The target is the importin N-terminal domain of mouse importin subunit beta-1, a nuclear transport receptor. Its binding site is largely helical, with hydrophobic side chains interspersed among charged and polar ones.

Target sequence: AQKFLERAAVENLPTFLVELSRVLANPGNSQVARVAAGLQIKNSLTSKDPDIKAQYQQRWLAIDANARREVKNYVLQTLGT

The starting design is an 86-residue minibinder: SLTEEQKAEYKEDLALLKKARKQARELNGGDDDDDDDDDDEDDEEIEALARKNPKLSPYAVAYAIFKARGYSPEEIKEIEKEIEAQ

Predicted structure:
């Protein structure tokens, strides 16, 4: 299961994160779904393992800036609701 | 060798995501007596949520993403099979 999720993330990380951020921002989704989406996004950007955290930091910064902005816009929308 | 701008952007983005996650988790107007989520135990929390809500499992999320990307069920099945063979 975790390998399958990682495959989806590596295949197209920008799309993976944008789709999760849309789930987080949509009040029509259940609270459980929104919380799970937020956790998955966070786990894609950071880790308790310092080596993995450094890898994820570089990975996030390598994503196209427009995609990062789109993710952040949905996150901001969540904070406003 | 990240620049100072890149480090600042990452820190700001991560802080924003953590704040939004915390807000989505908490009830409005309630006490903040359950605020020990600074730990990075999120993988275990996601799996616990998936046990209670199978639609939210890491597998179900990945499947939905592949499907949204236009992969057919057969193609998704082949990807699963390839991963299982490792």
């Amino acid at each position: 299961a975790q390998k399958f999720l990682e495959r989806a993330a590596v295949e197209n990380l920008p799309t993976f994160l944008v789709e999760l951020s849309r789930v987080l921002a949509n009040p029509g989704n259940s609270q459980v779904a929104r919380v799970a989406a937020g956790l998955q996004i966070k786990n894609s950007l950071t880790s308790k393992d310092p080596d993995i955290k450094a890898q994820y930091q570089q990975r996030w910064l390598a994503i196209d800036a427009n995609a990062r902005r789109e993710v952040k816009n949905y996150v901001l929308q969540t904070l406003g609701t | 060798s990240l620049t100072e701008e890149q480090k600042a952007e990452y820190k700001e983005d991560l802080a924003l995501l953590k704040k939004a996650r915390k807000q989505a988790r908490e009830l409005n107007g309630g006490d903040d007596d359950d605020d020990d989520d600074d730990d990075d135990e999120d993988d275990e929390e996601i799996e616990a949520l998936a046990r209670k809500n199978p639609k939210l499992s890491p597998y179900a999320v990945a499947y939905a993403i592949f499907k949204a990307r236009g992969y057919s069920p057969e193609e998704i099945k082949e990807i699963e099979k390839e991963i299982e063979a490792q």

All complexes here are modeled, and all binding outcomes are predicted from them rather than measured. Each candidate adds binder mutations to the working design, the best so far, and replaces it only if it ranks higher.

How would you characterise the binding outcome of E9->Y with D13->V? Predicted binding is impaired. In the binder's first helix, E9 forms a salt bridge with target R68, while D13 pairs with target K72 and hydrogen-bonds to W60. Losing both acids plausibly costs this charge matching, but the candidate cannot be placed reliably, so its contacts are unknown.

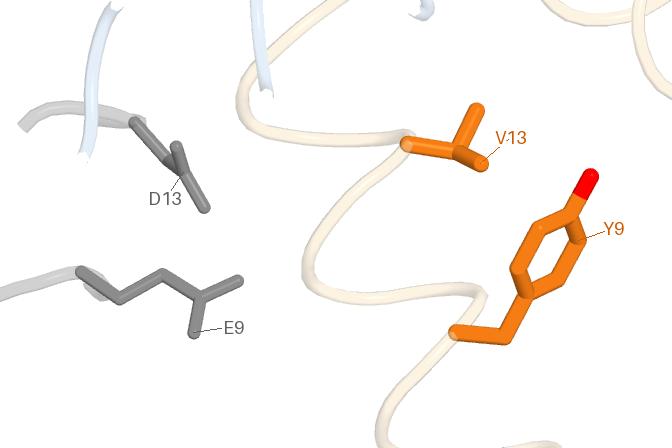
D13->V and E9->Y, with the old binder overlaid on the new pose, old side chains gray and new ones orange; target residues, otherwise blue, are too distant to appear. The close-ups each come from a single predicted structure, whose polar contacts are dashed; the text follows the consensus of the predictions, so the two can differ.

What do A24->V and L56->E do to binding? They greatly strengthen predicted binding, and both enter the working design. Binder V24 keeps the backbone hydrogen bond to target Q31 and adds packing against target L24 and R34, suggesting that valine fills space alanine leaves empty. Binder E56 gives up leucine's contacts with target V32 and A33 without finding a stable partner. Neither mutation can be credited alone.

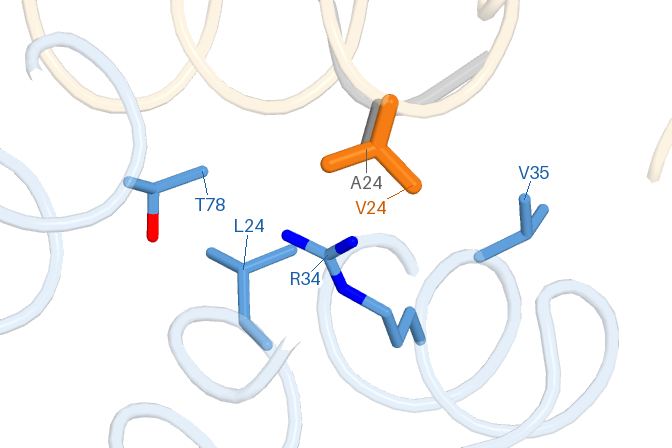
A24->V beside target L24, R34, V35 and T78.

How should the candidate with E45->A, I46->D and E80->L rank against the working design? Above it in predicted binding, so all three are kept. In the binder's second helix, position 46 shifts its contact from target L39 to V35, and binder L49 gains packing on target Q31 and V35. Neither A45 nor L80 of the binder engages the target consistently. The contacts do not clearly explain the gain.

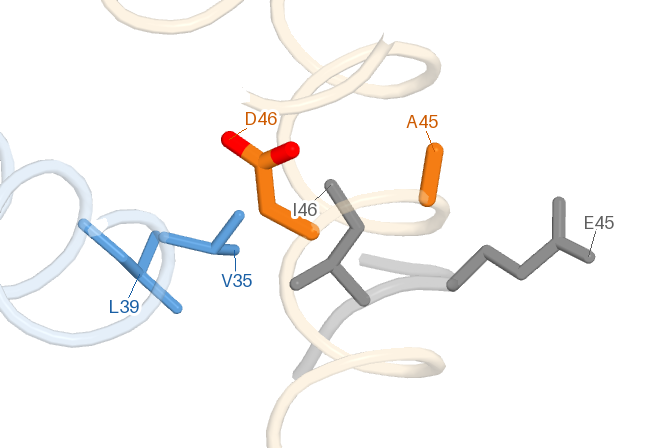
I46->D and E45->A, with target V35 and L39.

True or false: Q23->K with I65->Y changes binding very little? False; predicted binding deteriorates. Binder K23 retains glutamine's contacts with target T78 and L79, adding a hydrogen bond to the latter's backbone. In the third helix, binder Y65 reaches target F4 as well as E19. However, the salt bridge between binder R69 and target E19 disappears, as does binder Y10's packing on target L61, possibly outweighing the additions.

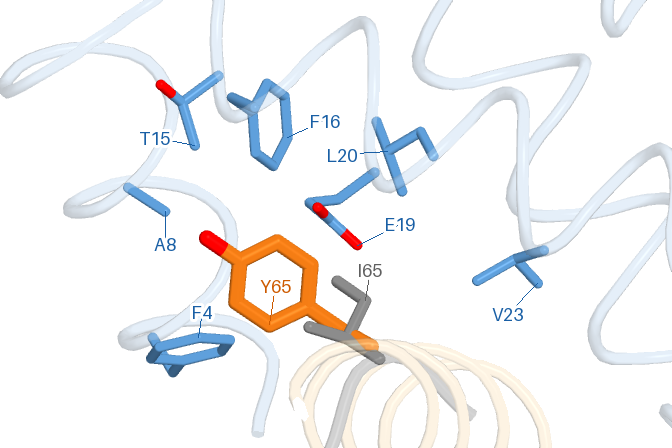
I65->Y among target residues including F4, F16 and E19.

Do D13->S, L17->E, D40->Q and A68->Q bring about stronger binding? No, modeled binding weakens. Binder S13 loses the hydrogen bond to target W60, and binder Q40 loses the salt bridge to target K48. Binder E17 leaves target I41 and puts a charge against hydrophobic L45. New hydrogen bonds from binder Q68 to the target backbone at E19 and V23 apparently cannot compensate.

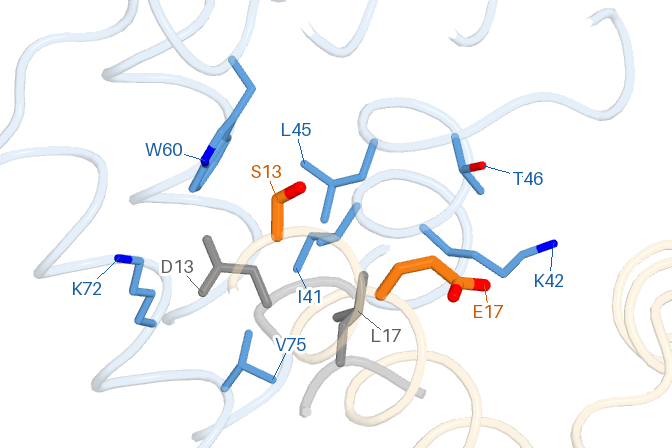
L17->E and D13->S, with target residues including I41, K42, L45 and W60.

What is the binding outcome of L49->I with I65->Y? The prediction is impaired binding. Binder I49 adds target V32 to its contacts with Q31 and V35, and binder Y65 adds target F4 and F16. Meanwhile, binder Y10 and A62 lose their packing on target L61 and F4, respectively. Local hydrophobic gains may come at the expense of fit elsewhere.

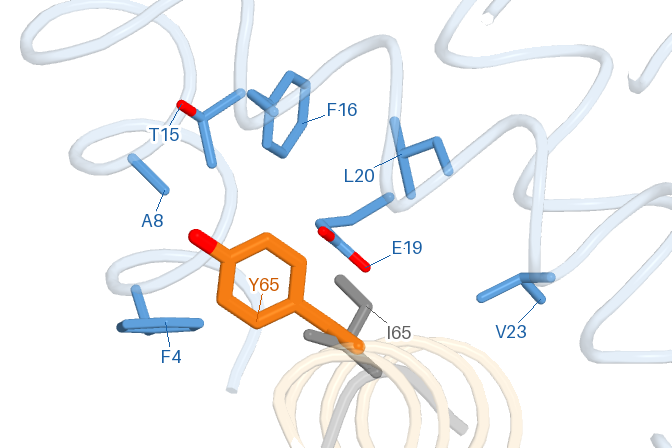
I65->Y with nearby target residues, including F4, A8, F16 and E19.

What do Y10->T, L49->T and I65->L do to binding? They are predicted to weaken it. Binder Y10 hydrogen-bonds to target T46 and the backbone of L45; threonine, presumably too short, keeps only the packing on target Q57. Binder T49 likewise loses target Q31. Binder L65 gains target L20 and V23, but the combination still falls short.

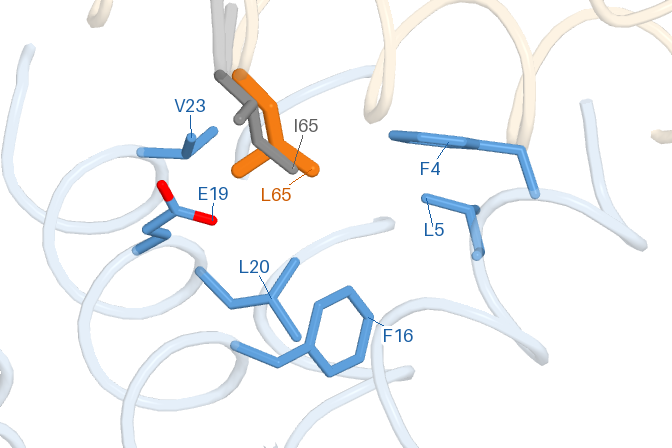
I65->L near target residues including E19, L20 and V23.

Where should A62->Y with R69->Q rank against the working design? Below it, by prediction. In the third helix, binder Y62 extends beyond target F4 to L5 and A1, hydrogen-bonding to the latter's backbone. Binder Q69 still touches target E19 but cannot form arginine's salt bridge. Binder P58 and V61 also lose contacts, so either the ring's bulk or the missing charge could be responsible.

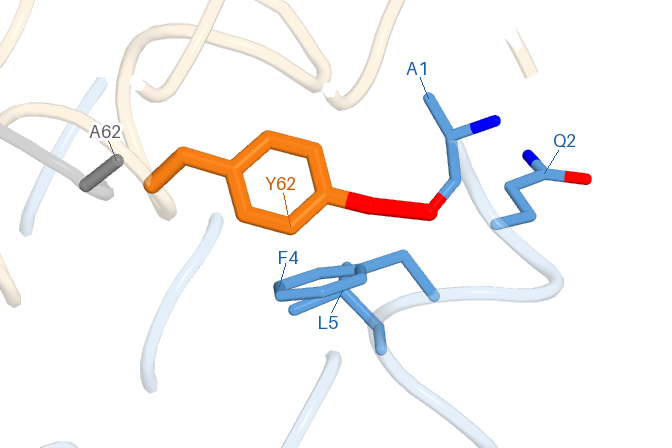
A62->Y beside target A1, Q2, F4 and L5.

True or false: L49->I, S57->A, I65->Y and K67->R together barely alter binding? False; predicted binding improves greatly, and all four carry forward. Binder I49 adds target V32, binder Y65 moves from target E19 to A8 and F16, and binder R67 takes up packing on target E19, despite the like charge of target R22 nearby. Binder position 57 still only grazes the target, while binder E56 now hydrogen-bonds to target S30.

Since L49->I and I65->Y fare worse as a pair, the difference lies with S57->A, K67->R or both, perhaps through reseating the third helix.

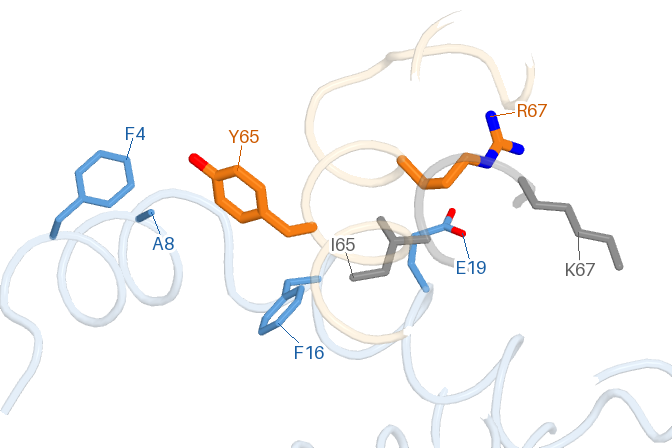
I65->Y and K67->R with target F4, A8, F16 and E19, the old binder overlaid on the new pose.

Do E44->D, D46->I, I49->L and E74->K produce stronger binding? No, computed binding weakens sharply. Binder position 46 switches from target V35 back to L39, and binder L49 loses target Q31. Binder positions 44 and 74 have no lasting target contact before or after. The salt bridge from binder D40 to target K48 also goes, suggesting a less favorable placement of the second helix.

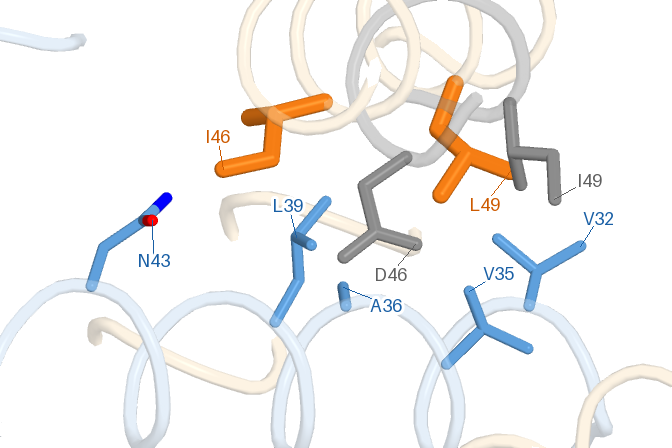
I49->L and D46->I near target V32, V35 and L39, the old binder overlaid on the new pose.

How would you describe binding after E26->K and E56->L? It is heavily impaired in the model. Binder L56 still packs against target V32, but its side chain cannot hydrogen-bond to S30. Binder loop position 26 loses only a glancing contact with target Q31. The polar bond may therefore matter, although the accompanying charge reversal could also contribute.

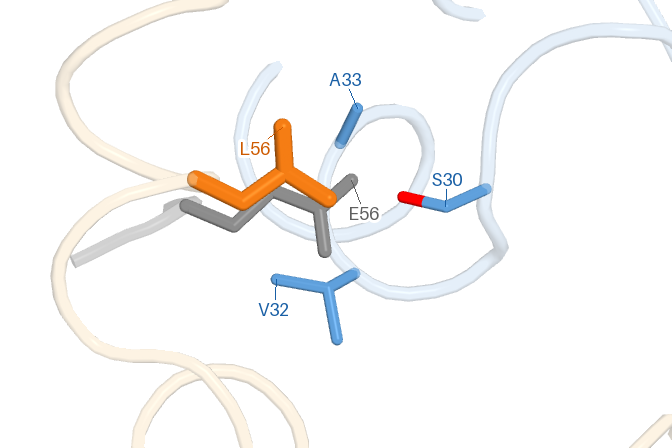
E56->L beside target S30, V32 and A33.

What effect do Q23->R and D46->E have on binding? They are expected to weaken it. Binder R23 hydrogen-bonds to the target backbone at T81 instead of T78, and binder K19 and A20 lose their packing on target L79. Binder E46 touches target V35 just as aspartate does. The longer arginine may disturb this end of the first helix, though its effect is not isolated.

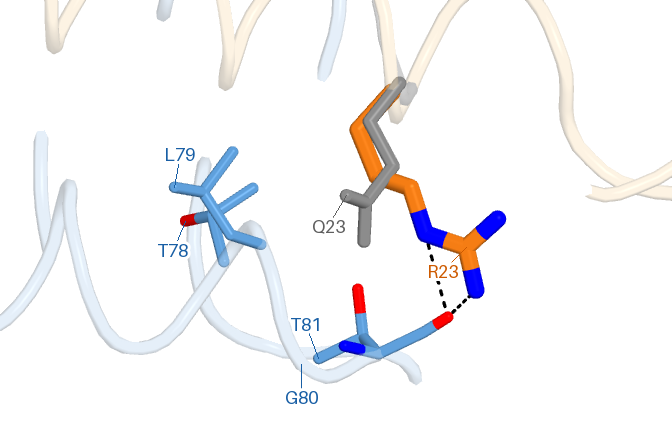
Q23->R with target T78, L79, G80 and T81.

How should Q6->Y with L17->E rank against the working design? Far below it in predicted binding. Binder Y6 keeps target L61 and adds hydrogen bonds to the backbone of Q57 and Q58, but binder L2 loses its packing on all three. Binder E17 places a carboxylate where leucine meets target I41 and K42. Partly burying that charge may be costly even beside a lysine, as may displacing binder L2.

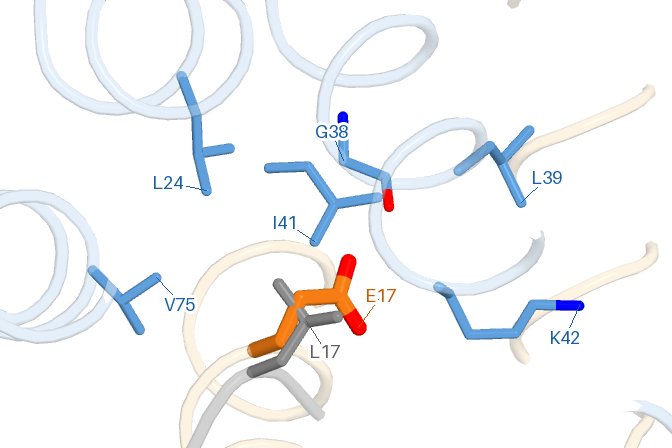
L17->E among target residues including G38, I41 and K42.

True or false: I49->L, Y65->I and R67->K make little difference to binding? False; modeled binding declines. Binder L49 loses target V32, binder I65 trades target A8 and F16 for F4 and E19, and binder K67 leaves target E19 to hydrogen-bond with N29. Binder E56 also loses its bond to target S30. Because binder A57 remains, S57->A alone seems insufficient to explain the earlier gain.

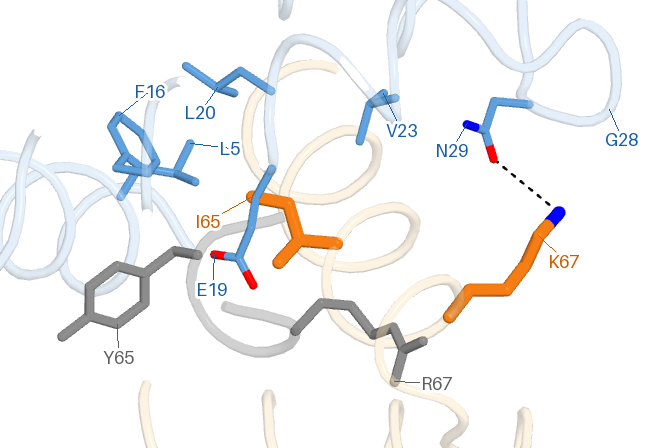
Y65->I and R67->K near target F16, E19 and N29, the old binder overlaid on the new pose.

Do D13->N and E56->K make binding stronger? No, predicted binding is much weaker. Binder N13 is similar in size to aspartate, yet loses both the salt bridge to target K72 and the hydrogen bond to W60. Binder K56 only brushes target S30 and V32, where glutamate bonds and packs. Both acids look useful, but their contributions cannot be separated here.

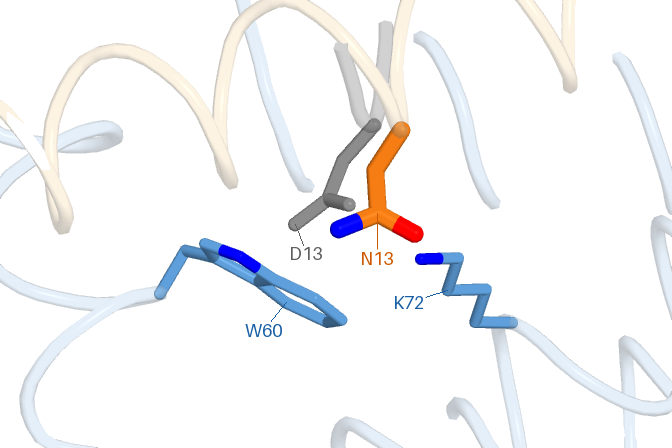
D13->N beside target W60 and K72.

How would you characterise the outcome of A50->I with P58->R? Predicted binding improves, and both are kept. In the second helix, binder A50 scarcely reaches target V32, whereas isoleucine packs against target V35 and A36, plausibly covering more hydrophobic surface. Binder position 58 has no persistent target contact either way, though an indirect effect is possible. Binder R69 also gains a salt bridge with target E11.

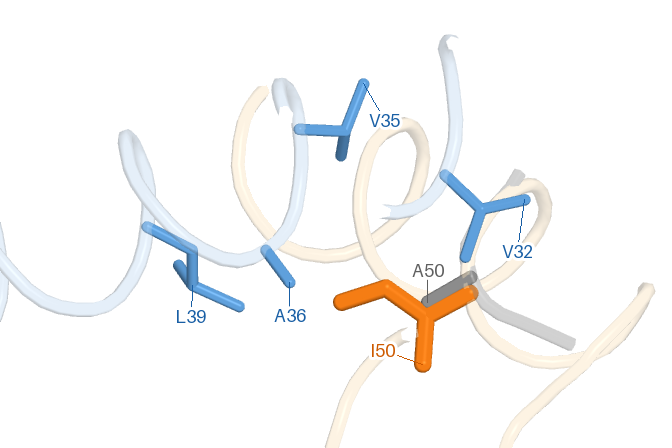
A50->I with target V32, V35, A36 and L39.

This candidate is the best overall, with a confidently modeled interface and far better predicted binding than the start: SLTEEQKAEYKEDLALLKKARKQVRELNGGDDDDDDDDDDEDDEADEAIIRKNPKEARYAVAYAYFRARGYSPEEIKEILKEIEAQ

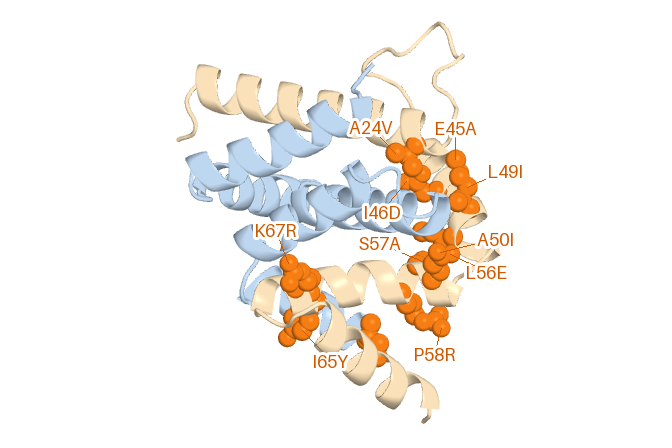
The final complex, with the target pale blue, the binder pale orange and side chains that differ from the start as orange spheres.

The predictions favor a first binder helix with acids at 9 and 13 facing target R68, K72 and W60, and a tyrosine at 10 that reaches target L45 and T46. Further along, they favor leucine at 17 against target I41, glutamine at 23 by target T78, and valine at 24 against target R34 and V35.

In the second helix, they favor isoleucines at 49 and 50 over target V32, V35 and A36, with aspartates at 40 and 46 meeting target K48 and V35, respectively. In the third, they favor glutamate at 56 for target S30 and tyrosine at 65 for target F4, A8 and F16, the tyrosine succeeding only alongside binder A57 and R67.

These preferences are inferred from combined mutations. With that caution, the predictions argue against removing the binder's interface acids, putting an acid at 17, shortening residue 10, or adding bulk that gains local contacts while dislodging established ones.